# Mutational analysis of a nanobody designed against a DUF86 protein

The starting design was a 112-residue nanobody (VHH) modelled against a DUF86 domain-containing protein from Cyanophyceae. All structures and effects on binding described here came from computer prediction, not from experiment.

Target sequence: MNRDKSSLLDIFNAANRVLQFAKGMDKSVLATNEEKQSAILYQIIIIGEATKRLSPEFRSQYPEIPWKDIAGMRDILVHQYDKINATTLWDVVEKDIPELLELLNCLFPDFR

Starting nanobody, numbered sequentially along its chain: EVQLVESGGGLVQAGGSLRLSCVASGIGANLEYMAWYRQPPGNERDWVATITRRTIYYADSVKGRFTVSRDNAKNTLYLQMNSLEPEDTATYYCWDIKNQIWGQGTLVTVSS

In silico complex, binder last:
């Protein structure tokens, strides 16, 4: 109960930090900025770990949320050679994170 | 306010196809965050698919057989159901995630 709320809050906060860290950037700027890449990846790891901490009961109440895809987001970014795929990272920042936040805000409107 | 009306249900033989429609109306209606659910006779509602602004997620039981689409000009969400099986028999509902509004349902019966 408190653990699920705390984990959900961690997801919200980490997702917002991704947007903050990427503010004002475009794909080419992010691709050459290794410091920002690492900072953003760390937040994505937090999102994935917090998602894994959610109870099975909580996740079953919201089957419309793609929990497995959210939990595995880090894995698609660091697939081979432990290098960040900058194109995939940009897609996560530009598309996946905003969609995640919008879906969570729809389902949890009082979570501020 | 927002109203959802499903249609297109009916009786179909196993292996057949049906296309369901969900027409949205009212102030604030849009199709940005929608889901399809189904309720088999005597059972609870099961999640079928979620459509966001950019991405569509499917339950494992329907992947490869069902396709969700939307036509924003007609304010209509579609569920194309192919290769239907008797286990797909249910009342199908669309759900507006943002407004928390359900449609009335449309019955699909798949006979062997």
């Amino acid at each position: 109960m408190n653990r699920d709320k705390s984990s959900l809050l961690d997801i919200f906060n980490a997702a917002n930090r991704v947007l903050q860290f990427a503010k004002g950037m475009d794909k080419s700027v992010l691709a050459t900025n290794e410091e920002k890449q690492s900072a953003i990846l760390y937040q994505i790891i937090i999102i994935g770990e917090a998602t894994k901490r959610l109870s099975p009961e909580f996740r079953s109440q919201y089957p419309e949320i793609p929990w497995k895809d959210i939990a595995g987001m880090r894995d698609i970014l660091v697939h081979q050679y432990d290098k960040i795929n900058a194109t995939t990272l940009w897609d996560v920042v530009e598309k996946d994170i905003p969609e995640l936040l919008e879906l969570l805000n729809c389902l949890f409107p009082d979570f501020r | 306010e927002v109203q959802l009306v499903e249609s297109g249900g009916g009786l179909v033989q196993a292996g057949g196809s049906l296309r369901l429609s969900c027409v949205a109306s009212g102030i604030g209606a849009n199709l940005e965050y929608m889901a399809w659910y189904r309720q088999p006779p005597g059972n609870e509602r099961d999640w079928v698919a979620t459509i966001t602004r950019r991405t569509i997620y499917y339950a494992d039981s329907v992947k490869g057989r069902f396709t969700v689409s939307r036509d924003n000009a007609k304010n209509t969400l579609y569920l194309q159901m192919n290769s239907l099986e008797p286990e797909d028999t249910a009342t199908y509902y669309c759900w507006d995630i943002k407004n928390q509004i359900w449609g009335q349902g449309t019955l699909v019966t798949v006979s062997s």

The nanobody lay across a helical surface of the target and a neighbouring loop. Its framework residues Y37 and W47, with T50 and Y57 of CDR2, met the target loop at P63, E64 and P66. T52, R53 and R54 of CDR2 and Y33 of CDR1 faced target K95, E99 and E102. In CDR3, W95, I97 and K98 covered target L103, C106 and L107.

Every mutation was in the nanobody. Each variant was made from, and compared with, the best design at that point, called the parent.

## 1. T52E + R54K

In CDR2, T52 hydrogen-bonded to target E99, while R54 rested against target K95 and E99 and bound E99 through its backbone. The variant ranked far worse and had no reliable pose. A glutamate facing E99 probably replaced a hydrogen bond with repulsion, although the lysine's share was unknown.

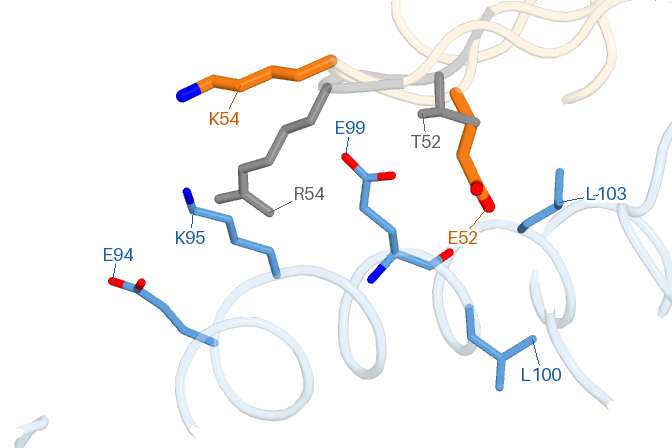
T52E + R54K laid onto the parent's pose near target K95 and E99, with old side chains gray, new ones orange and target residues blue. Here and below, any dashes link polar atoms that lie close in one sampled model; the text goes by what most predictions agree on, which may be fewer bonds.

## 2. T52E + T55I

T52 again gave up its hydroxyl beside target E99, a residue that T55 only grazed. The pair was predicted to destabilize the complex severely, leaving its geometry uncertain. The recurrence of T52E with a different partner strengthened the case for charge repulsion.

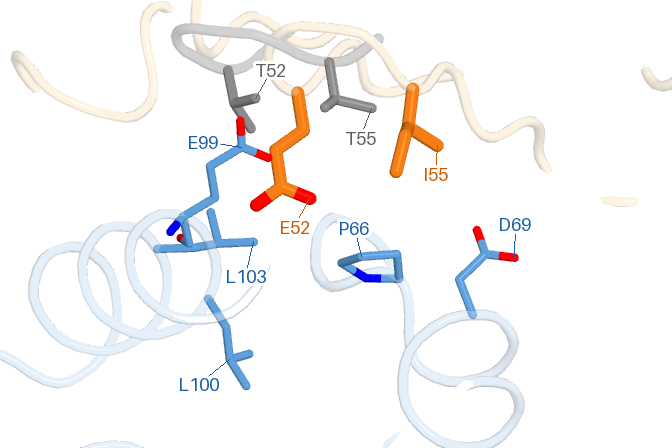
T52E + T55I near target D69, E99 and L103.

## 3. Y33N + R53H + R54D

Y33 hydrogen-bonded to target E102, R53 formed a salt bridge with it, and R54 lay along target K95 and E99. Predicted binding was much weaker, and no convincing placement emerged. Exchanging two arginines for histidine and aspartate plausibly spoiled the charge match with this acidic helix.

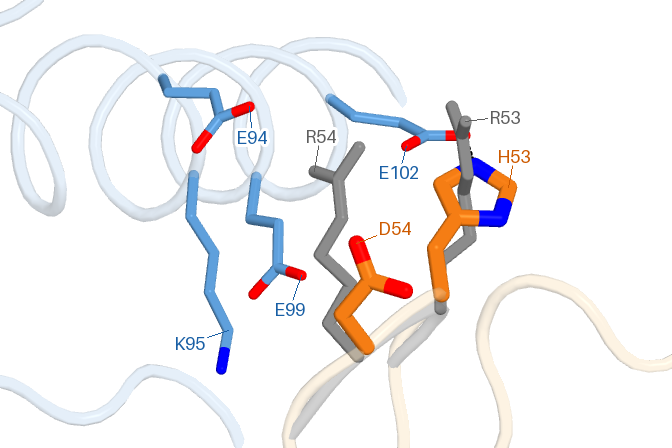
R53H and R54D near target K95, E99 and E102.

## 4. Y33P + T50K

Y33 leaned on target E102, and T50 hydrogen-bonded to the backbone of target E64. This variant was greatly inferior by the score and could not be docked reliably. Proline may have distorted CDR1, or lysine may have been too long for the space beside the target loop.

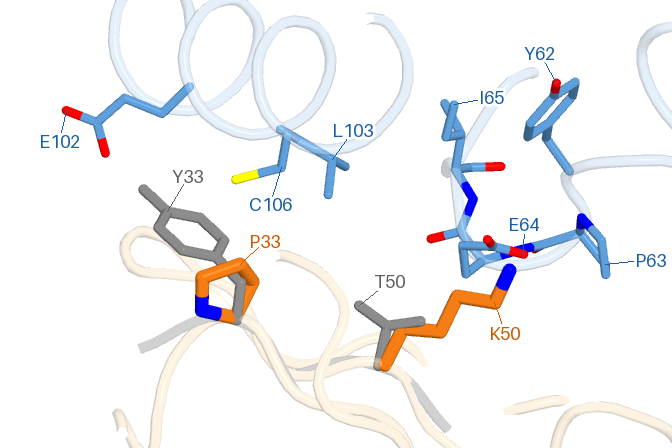
Y33P + T50K on the parent's pose, near target E64 and E102.

## 5. I56T + Q100H

I56 in CDR2 made no lasting contact, and Q100 in CDR3 brushed target C106 and L107. The ranking was essentially unchanged, so the parent stayed. T56 remained free of the target, while H100 hydrogen-bonded to the C106 backbone without evident benefit in this pairing.

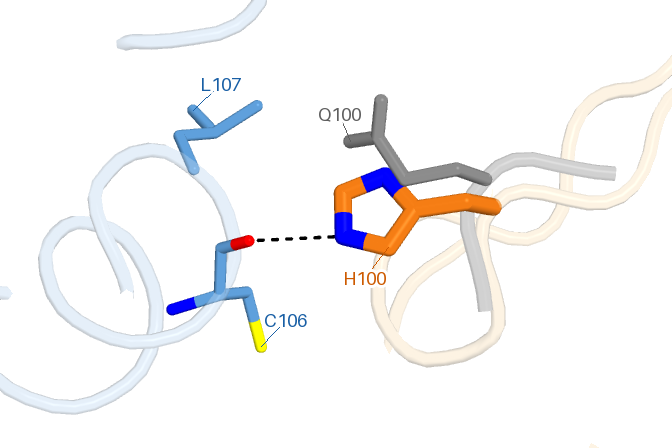
Q100H beside target C106 and L107.

## 6. Y33F + Q100T

Y33 was hydrogen-bonded to target E102, and Q100 sat at the fringe near target C106 and L107. The variant scored level with the parent and was not adopted. F33 packed against target E102, L103 and C106, but T100 made no steady contact and nanobody I97 lost L103. Gains and losses may have cancelled, and the tyrosine hydroxyl appeared dispensable.

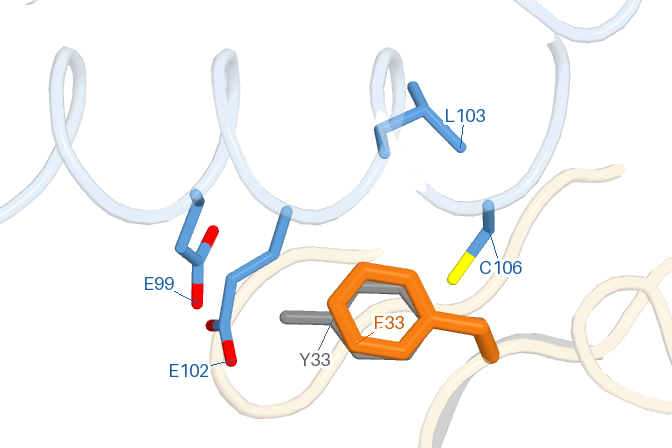
Y33F among target E99, E102, L103 and C106.

## 7. R54K + Y57D

R54 contacted target K95 and E99, and the ring of Y57 lay on target P66. The variant was predicted to bind more weakly, with no dependable pose. Aromatic rings pack well on proline, so aspartate probably forfeited a useful contact, though R54K could also have contributed.

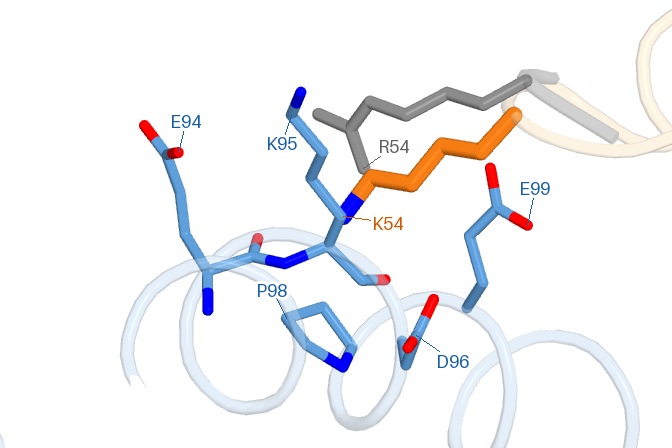
R54K on the parent's pose, near target K95, D96 and E99.

## 8. Y33E + T50I

Y33 and T50 supplied hydrogen bonds to target E102 and the E64 backbone, respectively. The variant ranked about the same and was set aside. Its pose, however, had changed: E33 formed a salt bridge with target R17, and I50 packed against target Y42, I45 and I46. The tie therefore did not show that the original site tolerated either mutation.

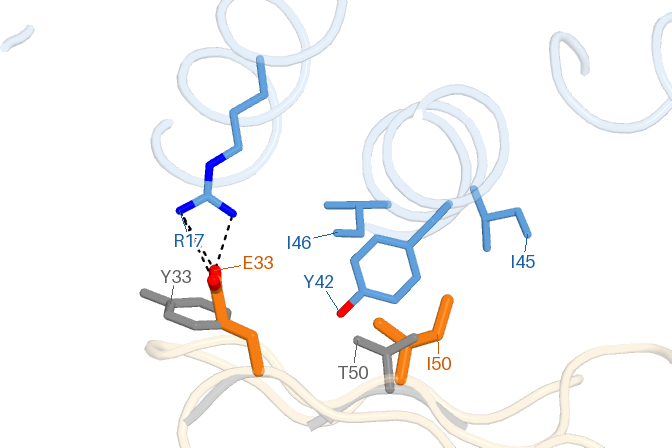
Y33E + T50I near target R17, Y42, I45 and I46, with the parent laid onto the new pose.

## 9. T52G + T55E

Both threonines bordered target E99, T52 through a hydrogen bond and T55 only loosely. The result was far inferior by the score, with no well-defined complex. Glycine removed the hydroxyl, and glutamate added negative charge to a loop facing target carboxylates, a likely source of repulsion.

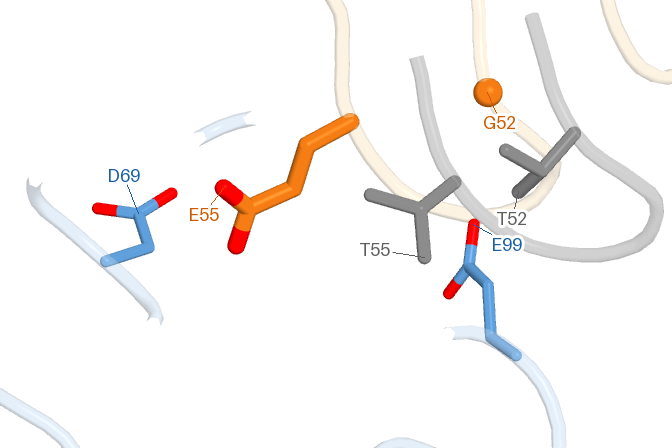
T52G + T55E near target D69 and E99.

## 10. T52V + Q100H

T52 bonded to target E99, while Q100 made only glancing contact with target C106 and L107. The variant was predicted to bind more tightly and became the parent. V52, similar in shape to threonine but nonpolar, packed against target E99 and L103, and H100 again bonded to the C106 backbone. Since Q100H had made no difference alongside I56T, valine's packing was a plausible contributor, though it was never tested alone.

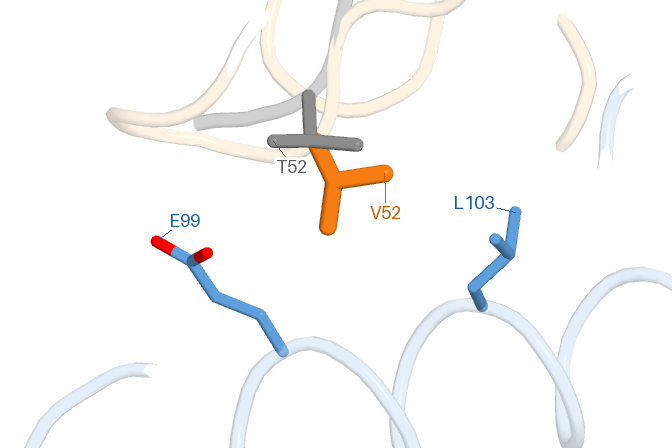
T52V beside target E99 and L103.

## 11. V52D + Y57D

V52 rested on target E99 and L103, and Y57 now covered target P66 and D69. The mutations were predicted to destabilize the complex greatly, and the pose became unreliable. Each probably traded packing for repulsion from a target carboxylate.

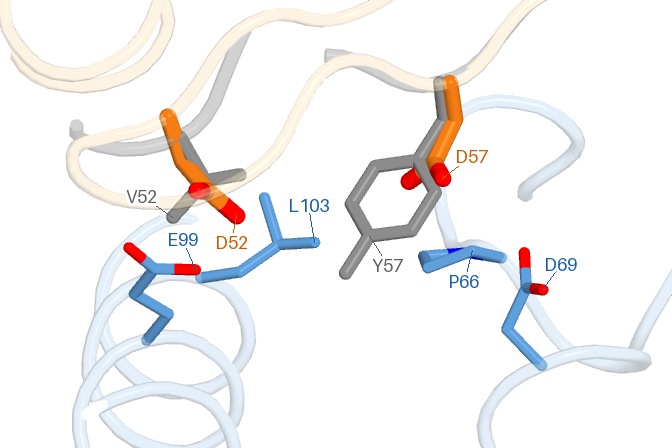
V52D + Y57D on the parent's pose, near target P66, D69, E99 and L103.

## 12. V52Y + I97W

V52 and I97 shared target L103, with I97 also reaching target L107. The variant ranked much worse and lacked a credible pose. Two large rings may have overfilled space suited to compact, branched side chains.

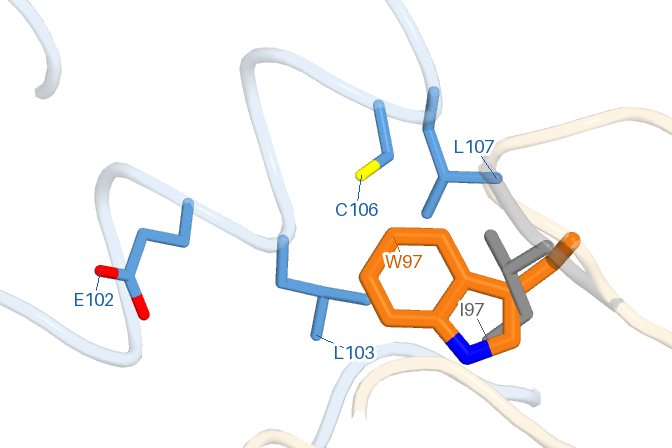
I97W on the parent's pose, near target L103, C106 and L107.

## 13. Y33L + V52G

Y33 contacted target E102 and C106, and V52 touched target E99 and L103. Predicted binding hardly changed, and the parent was kept. L33 packed against E102 and L103, while G52 scarcely reached E99. Nanobody K98 gained a salt bridge with E102, but nanobody E32 came unfavorably close to that same carboxylate. Glycine was thus tolerable in this setting, which cast suspicion on T55E in variant 9.

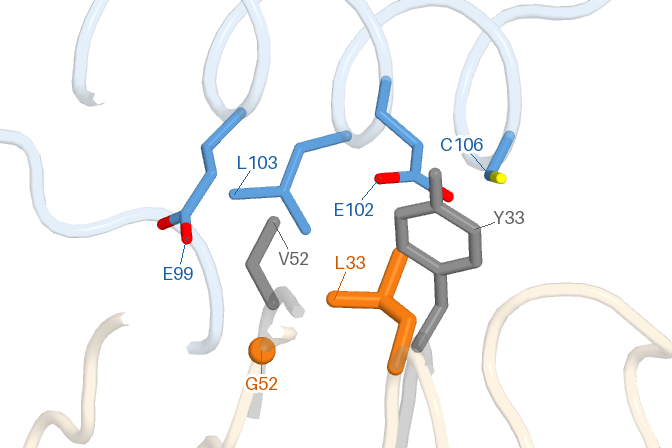
Y33L + V52G near target E99, E102 and L103.

## 14. T50R + I97Y

T50 packed against target E64 and bonded to its backbone, while I97 sat on target L103 and L107. The score fell far below the parent's, and the placement was uncertain. Arginine could in principle pair with E64, but either larger side chain may have crowded the interface.

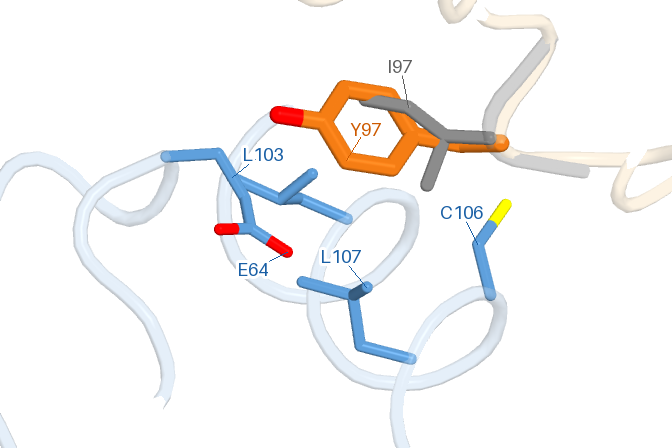
I97Y on the parent's pose, near target E64, L103 and L107.

## 15. T50H + I97M

The same two contacts were altered, T50 at target E64 and I97 at the target leucines. Binding was predicted to be far weaker, again without a trustworthy pose. Methionine preserved hydrophobicity, which suggested that either isoleucine's shape or threonine's small size and hydroxyl mattered.

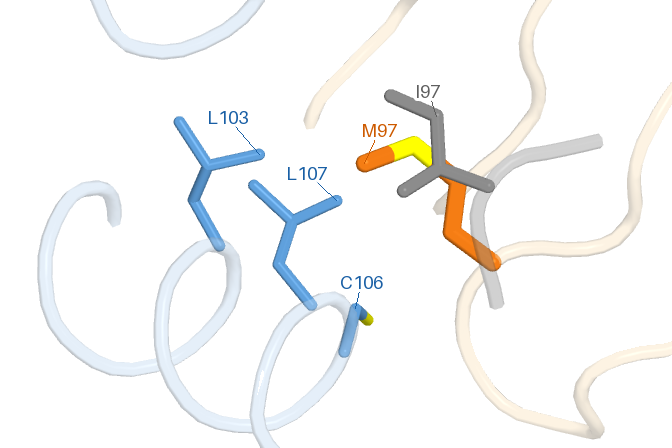
I97M near target L103, C106 and L107.

## 16. E32D + V52T + T55K

E32 in CDR1 had no steady contact, V52 packed against target E99 and L103, and T55 now hydrogen-bonded to target K95 and E99. The variant was superior by the score and was carried forward. K55 formed a salt bridge with target D96, T52 recovered its bond to E99, and nanobody R54 gained packing on E99. D32 stayed off the target. The new charge pair offered the simplest explanation, although the three mutations were not separated.

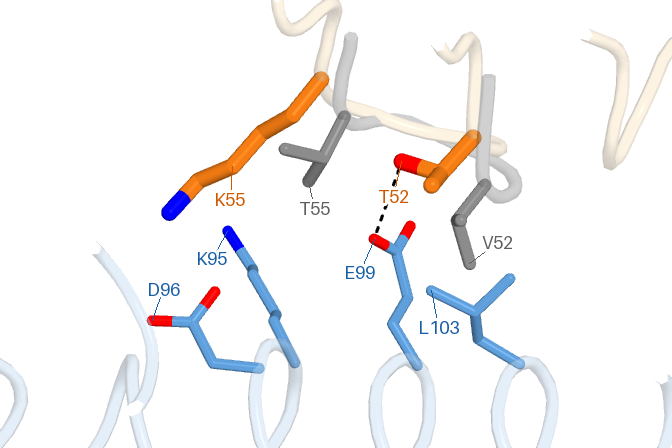
T55K and V52T near target K95, D96, E99 and L103.

## 17. Y33F + R54Y

Y33 bonded to target E102, and R54 lay against target K95 and E99. The pair was predicted to stabilize the complex, giving a new parent. F33 packed against target E99, E102 and L103, and Y54 preserved arginine's contacts, including the backbone hydrogen bond. Nanobody R53 gained a backbone bond to E99, and K98 a salt bridge with E102. Tyrosine may have suited K95 by covering it without a like charge. Y33F had been neutral alongside Q100T, but could have helped here.

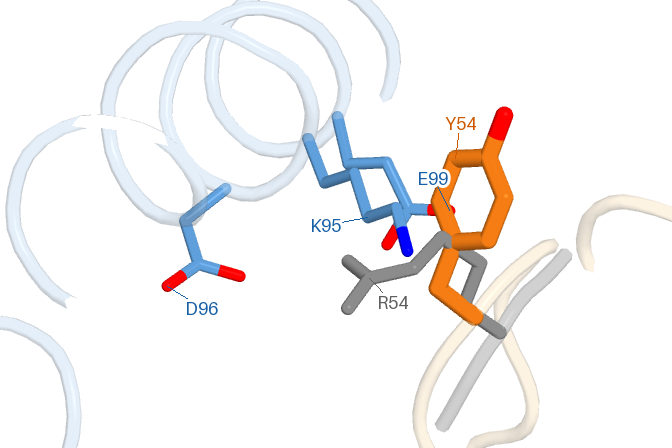
R54Y beside target K95, D96 and E99.

## 18. R53K + Y57E

R53 held target E102 by a salt bridge and E99 through its backbone, while Y57 covered target P66 and D69. The variant ranked far worse, with no settled pose. Because lysine retained the positive charge, the acid near D69 was the likelier cause, consistent with both Y57D variants.

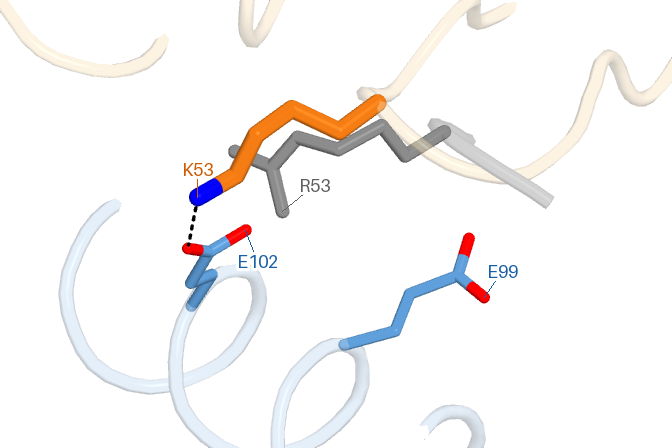
R53K near target E99 and E102.

## 19. T50K + I97S

T50 fitted against target E64, and I97 against target L103 and L107. Much weaker binding was predicted, and no reliable complex formed in the model. Lysine may again have crowded the loop, while serine offered the leucines little nonpolar surface.

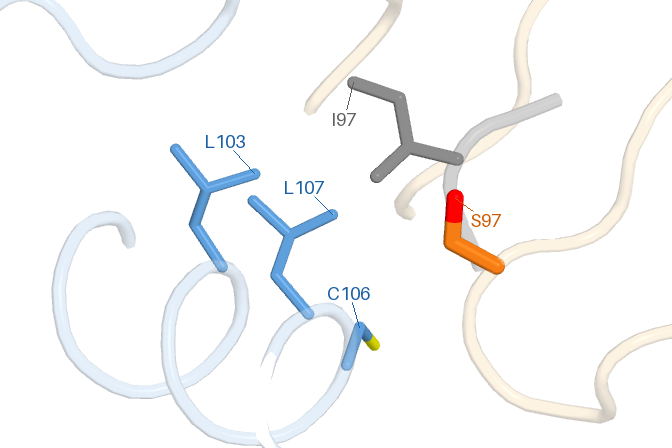
I97S near target L103, C106 and L107.

## The final design and the target's preferences

Variant 17 was the best overall. It differed from the start by E32D + Y33F + R54Y + T55K + Q100H, ranked far better, and had a confidently predicted interface.

Final sequence: EVQLVESGGGLVQAGGSLRLSCVASGIGANLDFMAWYRQPPGNERDWVATITRYKIYYADSVKGRFTVSRDNAKNTLYLQMNSLEPEDTATYYCWDIKNHIWGQGTLVTVSS

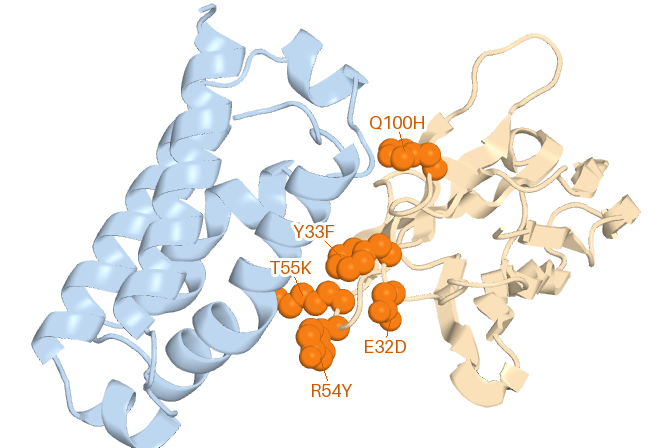
The final complex, with the target pale blue, the nanobody pale orange and side chains differing from the start as orange spheres.

At the target's acidic helix, the predictions favored positive nanobody side chains: K55 opposite D96, and R53 and K98 opposite E102. Beside target E99, they favored a small, uncharged residue at position 52, such as threonine or valine, and tyrosine at 54, which also covered target K95.

The target's nonpolar patch at L103, C106 and L107 was best served by nanobody F33, W95 and I97, with H100 bonding to the backbone at its edge. The target loop from P63 to P66 was matched by aromatic Y37, W47 and Y57 and the small, polar T50, while nanobody D60 paired with target K68. Y37, W47, D60, W95 and K98 were never mutated, so their roles rested on modelled contacts alone.

The predictions disfavored acidic residues at nanobody positions 52, 54, 55 and 57, bulk at 52, long or basic side chains at 50, and every replacement tried for I97. Because mutations were always made in combination, these preferences were inferred from patterns across variants.